Researcher: A phenylalanine in a loop marks this site on a fibronectin type-III domain of human neuronal cell adhesion molecule. The binder is an 80-residue helical miniprotein.

Target: APSSLKIVNPTLDSLTLEWDPPSHPNGILTEYTLKYQPINSTHELGPLVDLKIPANKTRWTLKNLNFSTRYKFYFYAQTSAGSGSQITEEAVTTVDEA

Starting binder: SRERYLRNVVEFIQALSPEEKAEFQRVYRLATEREKRRIARELLAIARQPTPSPRLARRVILREVRRVRRRLIREGLLSQ

Co-folded model of the target and the binder:
Amino acid sequence: APSSLKIVNPTLDSLTLEWDPPSHPNGILTEYTLKYQPINSTHELGPLVDLKIPANKTRWTLKNLNFSTRYKFYFYAQTSAGSGSQITEEAVTTVDEA
Amino acid sequence: SRERYLRNVVEFIQALSPEEKAEFQRVYRLATEREKRRIARELLAIARQPTPSPRLARRVILREVRRVRRRLIREGLLSQ
């Protein structure tokens, strides 16, 4: 599994994810899976997007997201031996400070 | 804290009508990075006030949307 997942540099319509690659992968890292969905004010989950990210990346920017919207993220590595442990995070598209 | 100011900005956007929000999103996607930073700075300034005003934020948003839209039309980048 990736050892961390951070959301950095939010804007009104984008979020950037950063992570560290697995330190002890079981097998050869082939890609990452990122799933995300919006959460409304009553905690209802919207449509889930499923995205594959190349193994050589440690950051990824999601663009054209809904303005001022909370998203829930599910993130894990894929290896030749199968999927790693999942990390979950939440973030809001909003203005960045400074 | 910092999360409080960011939540205030979310509330400012939610106070817009659906038409106003859609237009803001359309224009924002075509804005330059300088224009985007100006908008963010103005909204954060309002969000940091002791009594943040959604009404003032809406006025600022609509003004900035009009300003960017006028530039886009003038430069032939928006075919309204």
């Amino acid at each position: 599994a990736p050892s961390s997942l951070k959301i950095v540099n939010p804007t009104l319509d984008s979020l950037t994810l950063e992570w560290d690659p697995p330190s002890h992968p079981n097998g050869i890292l082939t890609e990452y899976t990122l799933k995300y969905q919006p959460i409304n004010s009553t905690h209802e989950l919207g449509p889930l997007v499923d995205l594959k990210i190349p193994a050589n990346k440690t950051r990824w920017t999601l663009k054209n997201l809904n303005f001022s919207t909370r998203y829930k993220f599910y993130f894990y590595a894929q290896t030749s031996a199968g999927s790693g442990s999942q990390i979950t995070e939440e973030a809001v598209t909003t203005v960045d400070e400074a | 804290s910092r999360e409080r100011y960011l939540r205030n900005v979310v509330e400012f956007i939610q106070a817009l009508s659906p038409e106003e929000k859609a237009e803001f999103q359309r224009v924002y996607r075509l804005a330059t990075e300088r224009e985007k930073r100006r908008i963010a700075r103005e909204l954060l300034a309002i969000a940091r006030q002791p009594t943040p005003s959604p009404r003032l934020a809406r006025r600022v948003i609509l003004r900035e949307v009009r300003r960017v839209r006028r530039r886009l039309i003038r430069e032939g980048l928006l075919s309204q």

Modeller: Every structure and binding outcome here is predicted, and none is measured. Each variant is built on the best design so far, the template, and compared with it.

Researcher: Does binding rise after I13L/F24Y?

Modeller: The binder's Ile13 touches the target's Phe67 and Ser68, and its Phe24 touches Leu12 and Phe67. Predicted binding falls. The variant has no reliable placement, and either edit could be responsible.

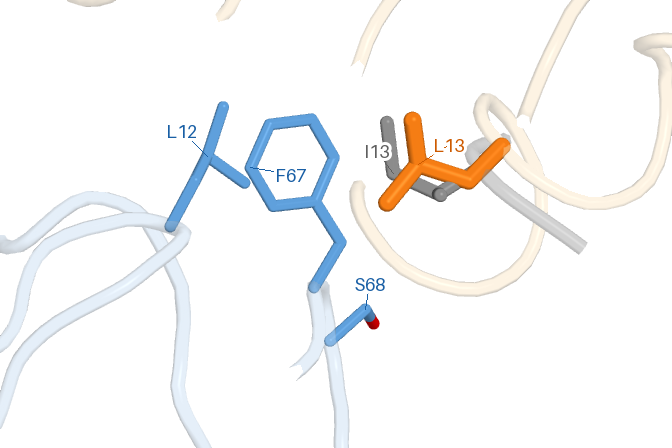
I13L near target Leu12, Phe67 and Ser68, with the old side chain gray, the new orange and target residues blue. The close-ups each come from a single predicted structure, whose polar contacts are dashed; the description keeps to bonds found in a majority of the models.

Researcher: Could F24W/A40L cost the binder some grip?

Modeller: Besides Phe24, this replaces Ala40, which lies against target Val95. Yes, the modelled grip loosens, and the pose becomes uncertain. Both side chains grow, so crowding is plausible at either.

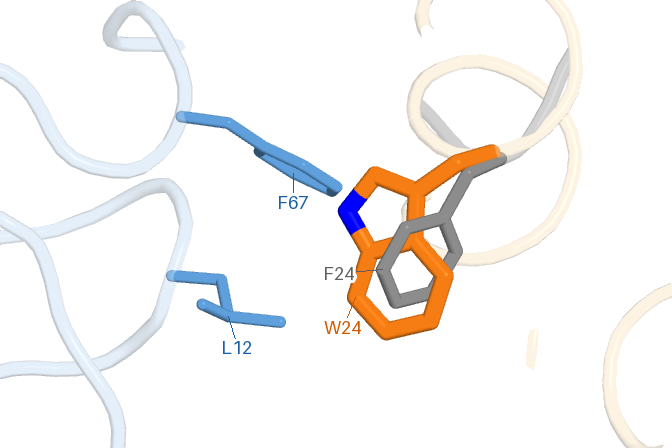
F24W near target Leu12 and Phe67, overlaid on the template's pose.

Researcher: I only want improvements. Does F24L/Q25N qualify?

Modeller: Gln25, like Phe24, meets target Phe67. The variant doesn't qualify; predicted binding goes down, with no dependable pose. Smaller side chains may leave that ring poorly covered, though the edits can't be separated.

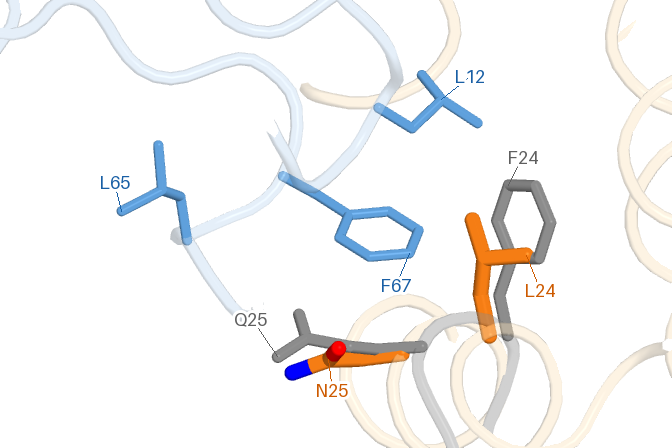
F24L/Q25N near target Leu12, Leu65 and Phe67.

Researcher: Does E3A/Y28L weaken or strengthen the grip?

Modeller: Glu3 only grazes target Arg70, while Tyr28 spans Leu12, Asp13 and Phe67. The pair is predicted to weaken it, leaving the placement unclear. Losing the broad ring seems the likelier cause, but this variant doesn't isolate it.

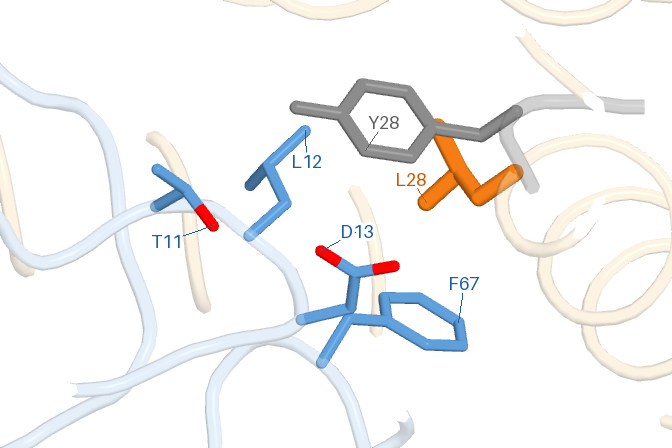
Y28L near target Thr11, Leu12, Asp13 and Phe67.

Researcher: How does Y28R change affinity?

Modeller: It replaces that same tyrosine alone, and probably lowers predicted affinity. No convincing pose emerges. Arginine could in principle pair with target Asp13, but like leucine it lacks the aromatic ring that seems to suit Leu12 and Phe67.

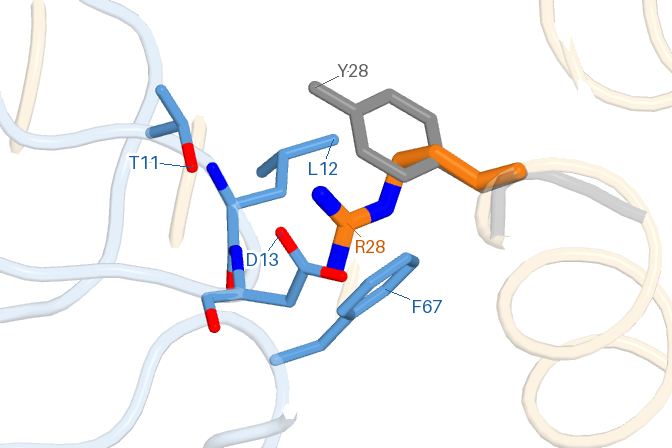
Y28R near target Leu12, Asp13 and Phe67, overlaid on the template's pose.

Researcher: Is Q25K/R29V a weaker or stronger partner?

Modeller: Gln25 rests against target Phe67, and Arg29 against Asn64. Weaker, the prediction suggests, with the pose again unresolved. Valine is short and less suited to helices, and lysine brings a charge beside Phe67; either could hurt.

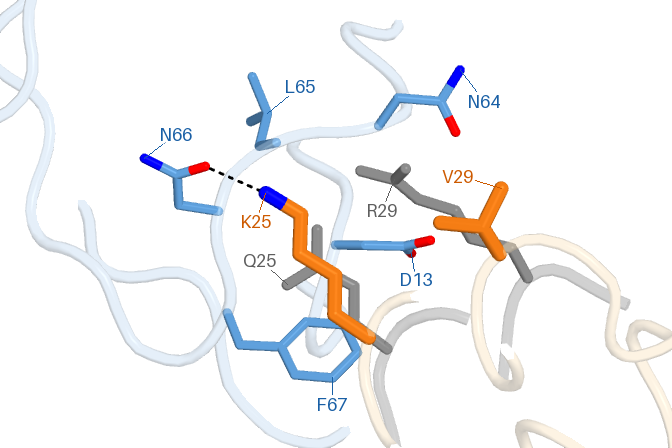
Q25K/R29V near target Asp13, Asn64 and Phe67.

Researcher: Does binding rise after Q14G?

Modeller: Gln14 has no consistent contact with the target. No, predicted binding stays flat. Glycine makes no lasting contact either, so glutamine apparently contributes little. The starting design remains the template.

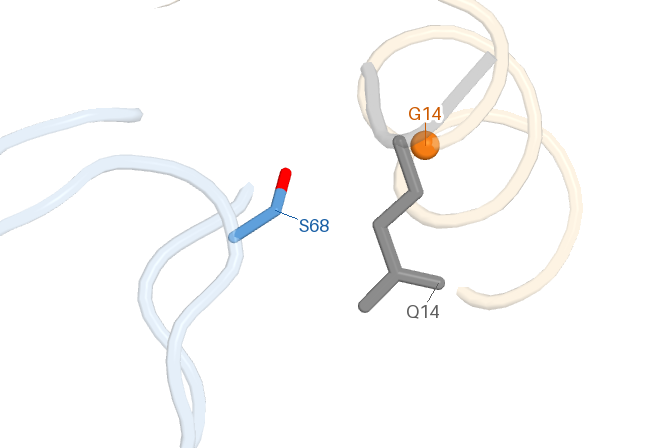
Q14G near target Ser68.

Researcher: Could L6M/I13L cost some grip?

Modeller: Leu6 touches target Thr94 and Val95, and Ile13 touches Phe67 and Ser68. No, the modelled grip tightens, and this becomes the template. Met6 lies along Thr94 and Asp96, with a backbone hydrogen bond to Thr94, while Leu13 keeps only Ser68. Flexible methionine may fit this stretch better, but the credit can't be assigned from this pair.

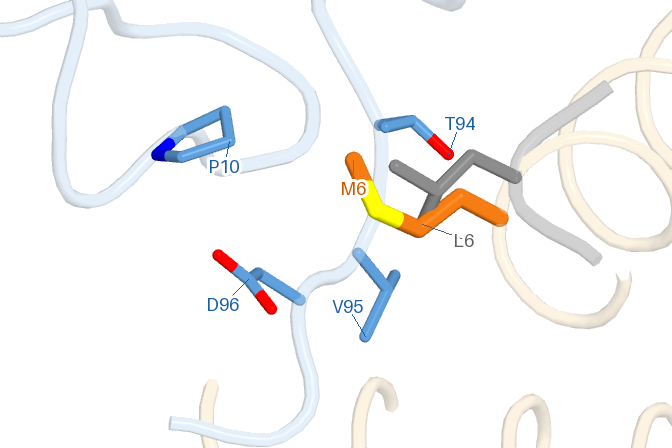
L6M near target Pro10, Thr94, Val95 and Asp96.

Researcher: Does I46A qualify as an improvement?

Modeller: Ile46, in the third helix, has no regular target contact. It doesn't; predicted binding goes down. Alanine also stays clear of the target, and binder Leu43 gains contact with Val95. The contacts don't explain the loss.

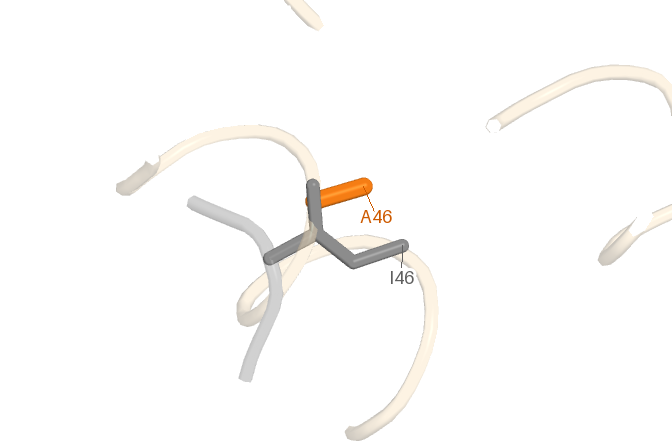
I46A, with no target residue close enough to draw.

Researcher: Does R29L weaken or strengthen the grip?

Modeller: Arg29 lies against target Asn64. The edit greatly weakens the predicted grip, and no trustworthy pose remains. Together with the valine variant, this suggests that the polar patch around Asn64 and Asp13 prefers a long, positive side chain to a hydrophobic one.

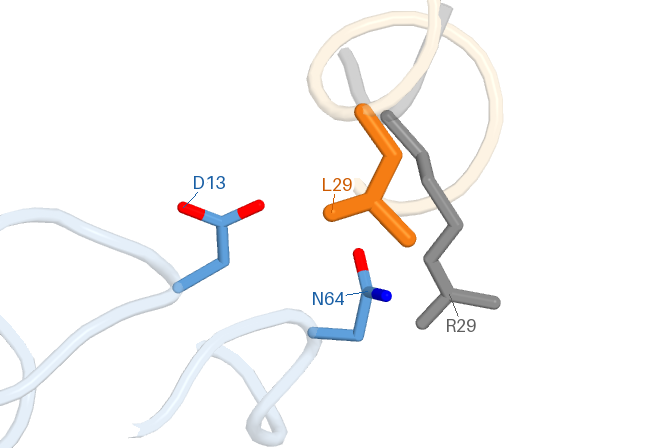
R29L near target Asp13 and Asn64, overlaid on the template's pose.

Researcher: How does K21E/R48I change affinity?

Modeller: Lys21 touches target Phe67, and Arg48 forms a salt bridge with Glu97. The pair probably lowers predicted affinity. Neither replacement holds a contact. Met6 gains target Val92 but loses its hydrogen bond, Val10 leaves Ser68, and Phe24 leaves Leu12. The binder seems to shift, through either edit or both.

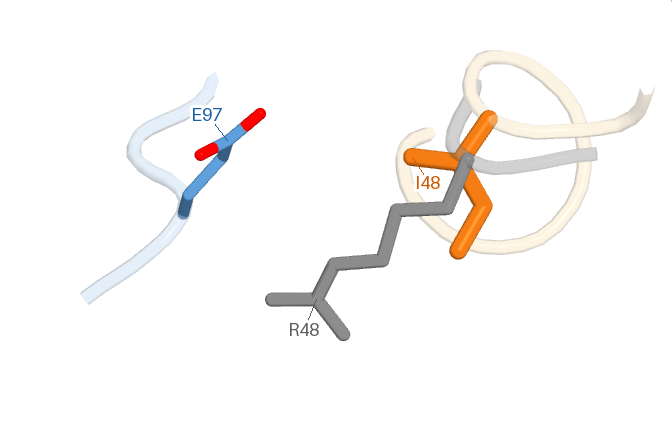
R48I near target Glu97.

Researcher: Is F24Y by itself a weaker or stronger partner?

Modeller: Phe24 sits against target Leu12 and Phe67. Much weaker, by prediction, with no credible placement. The added hydroxyl may be crowded or lack a hydrogen-bond partner in this greasy spot. Variants carrying tryptophan or leucine also lost ground, consistent with a close fit for phenylalanine.

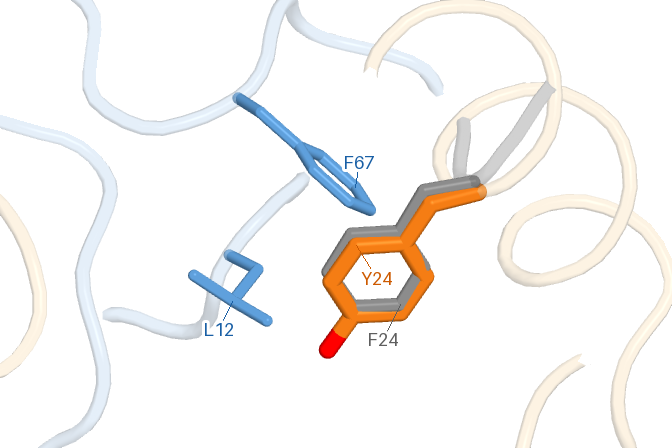
F24Y near target Leu12 and Phe67.

Researcher: Does binding rise after Y5N/R48E?

Modeller: Tyr5 touches target Glu97, Arg48's salt-bridge partner. No, predicted binding stays about level, so the template stands. Asn5 hydrogen-bonds to Glu97, while Glu48 puts a like charge close to it. The effects may cancel, or the salt bridge may matter little.

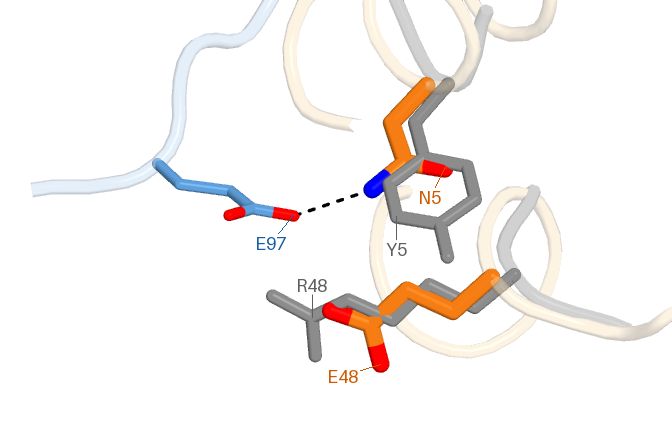
Y5N/R48E near target Glu97.

Researcher: Could L13I cost some grip?

Modeller: Leu13 touches only target Ser68, and this restores the starting residue. No, the modelled grip tightens greatly, giving a new template. Ile13 reaches Leu12, Phe67 and Ser68. Val10 gains a backbone hydrogen bond to Ser68, and Lys21 bonds to Phe67's backbone. Isoleucine's branching near the main chain probably seats this loop better. Only L6M now differs from the start, so methionine evidently helps on its own.

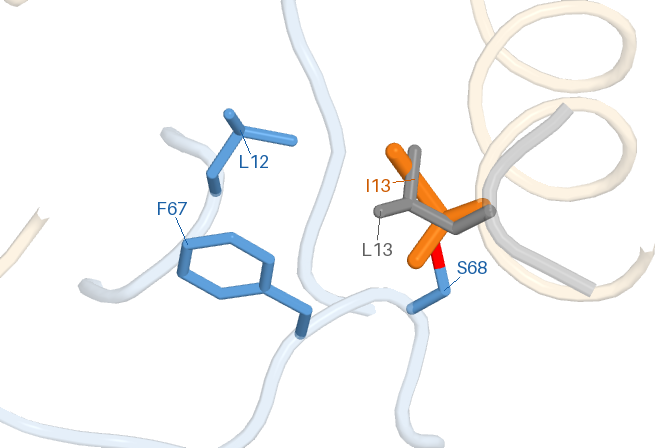
L13I near target Leu12, Phe67 and Ser68.

Researcher: Does I39W qualify as an improvement?

Modeller: Ile39 just brushes target Leu12. It doesn't; predicted binding goes down. Tryptophan finds no stable target contact, and Val10's hydrogen bond to Ser68 disappears. The bulky ring may nudge the helices out of position.

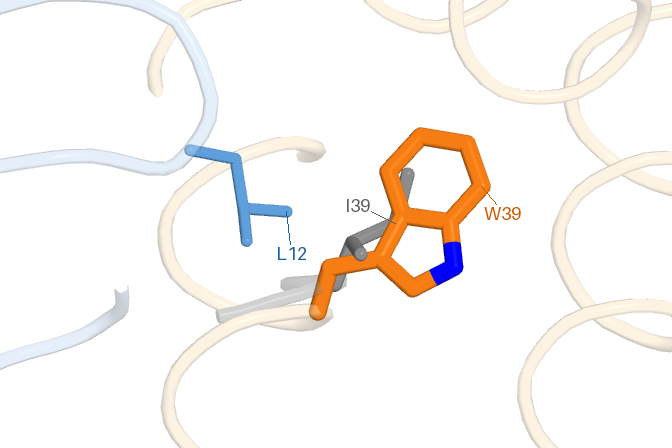
I39W near target Leu12.

Researcher: Does Q14L weaken or strengthen the grip?

Modeller: In this template, Gln14 skims target Ser68. The edit strengthens the predicted grip and is kept. Leu14 settles against Ser68, probably adding packing that neither glutamine nor glycine supplies, and leucine also suits a helix.

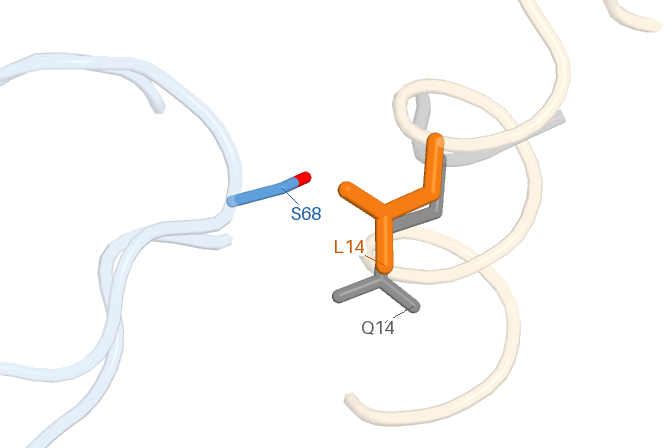
Q14L near target Ser68.

Researcher: Which design comes out best?

Modeller: The one carrying L6M/Q14L. Its predicted binding is far better than the start's, and its modelled interface is confident.

Final binder: SRERYMRNVVEFILALSPEEKAEFQRVYRLATEREKRRIARELLAIARQPTPSPRLARRVILREVRRVRRRLIREGLLSQ

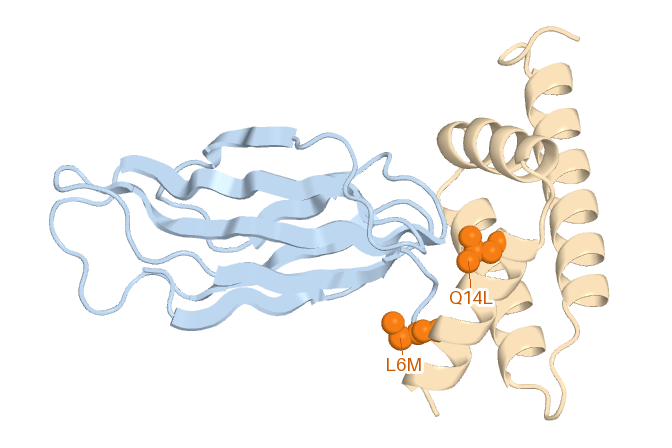
The final complex, with the target pale blue, the binder pale orange and side chains that differ from the start as orange spheres.

Researcher: What does this target want from a binder?

Modeller: The predictions favor close hydrophobic packing around the target's Leu12, Phe67 and Ser68. The binder supplies it with isoleucine at 13, leucine at 14, and the aromatic rings of Phe24 and Tyr28. Around these sit polar side chains: Lys21 and Gln25 hydrogen-bond to Phe67's backbone, and Arg29 meets Asn64.

Along the target's Thr94 to Glu97, they favor methionine at binder position 6. Val9, Ala40 and Leu44 cover target Val95, while Arg2 and Arg48 pair with Asp96 and Glu97, though none of these is tested alone.

They argue against a hydroxyl on Phe24, losing the ring at 28, leucine at 13, a hydrophobic residue at 29 and tryptophan at 39. Trimming Ile46 is also disfavored, even though it makes no lasting contact with the target.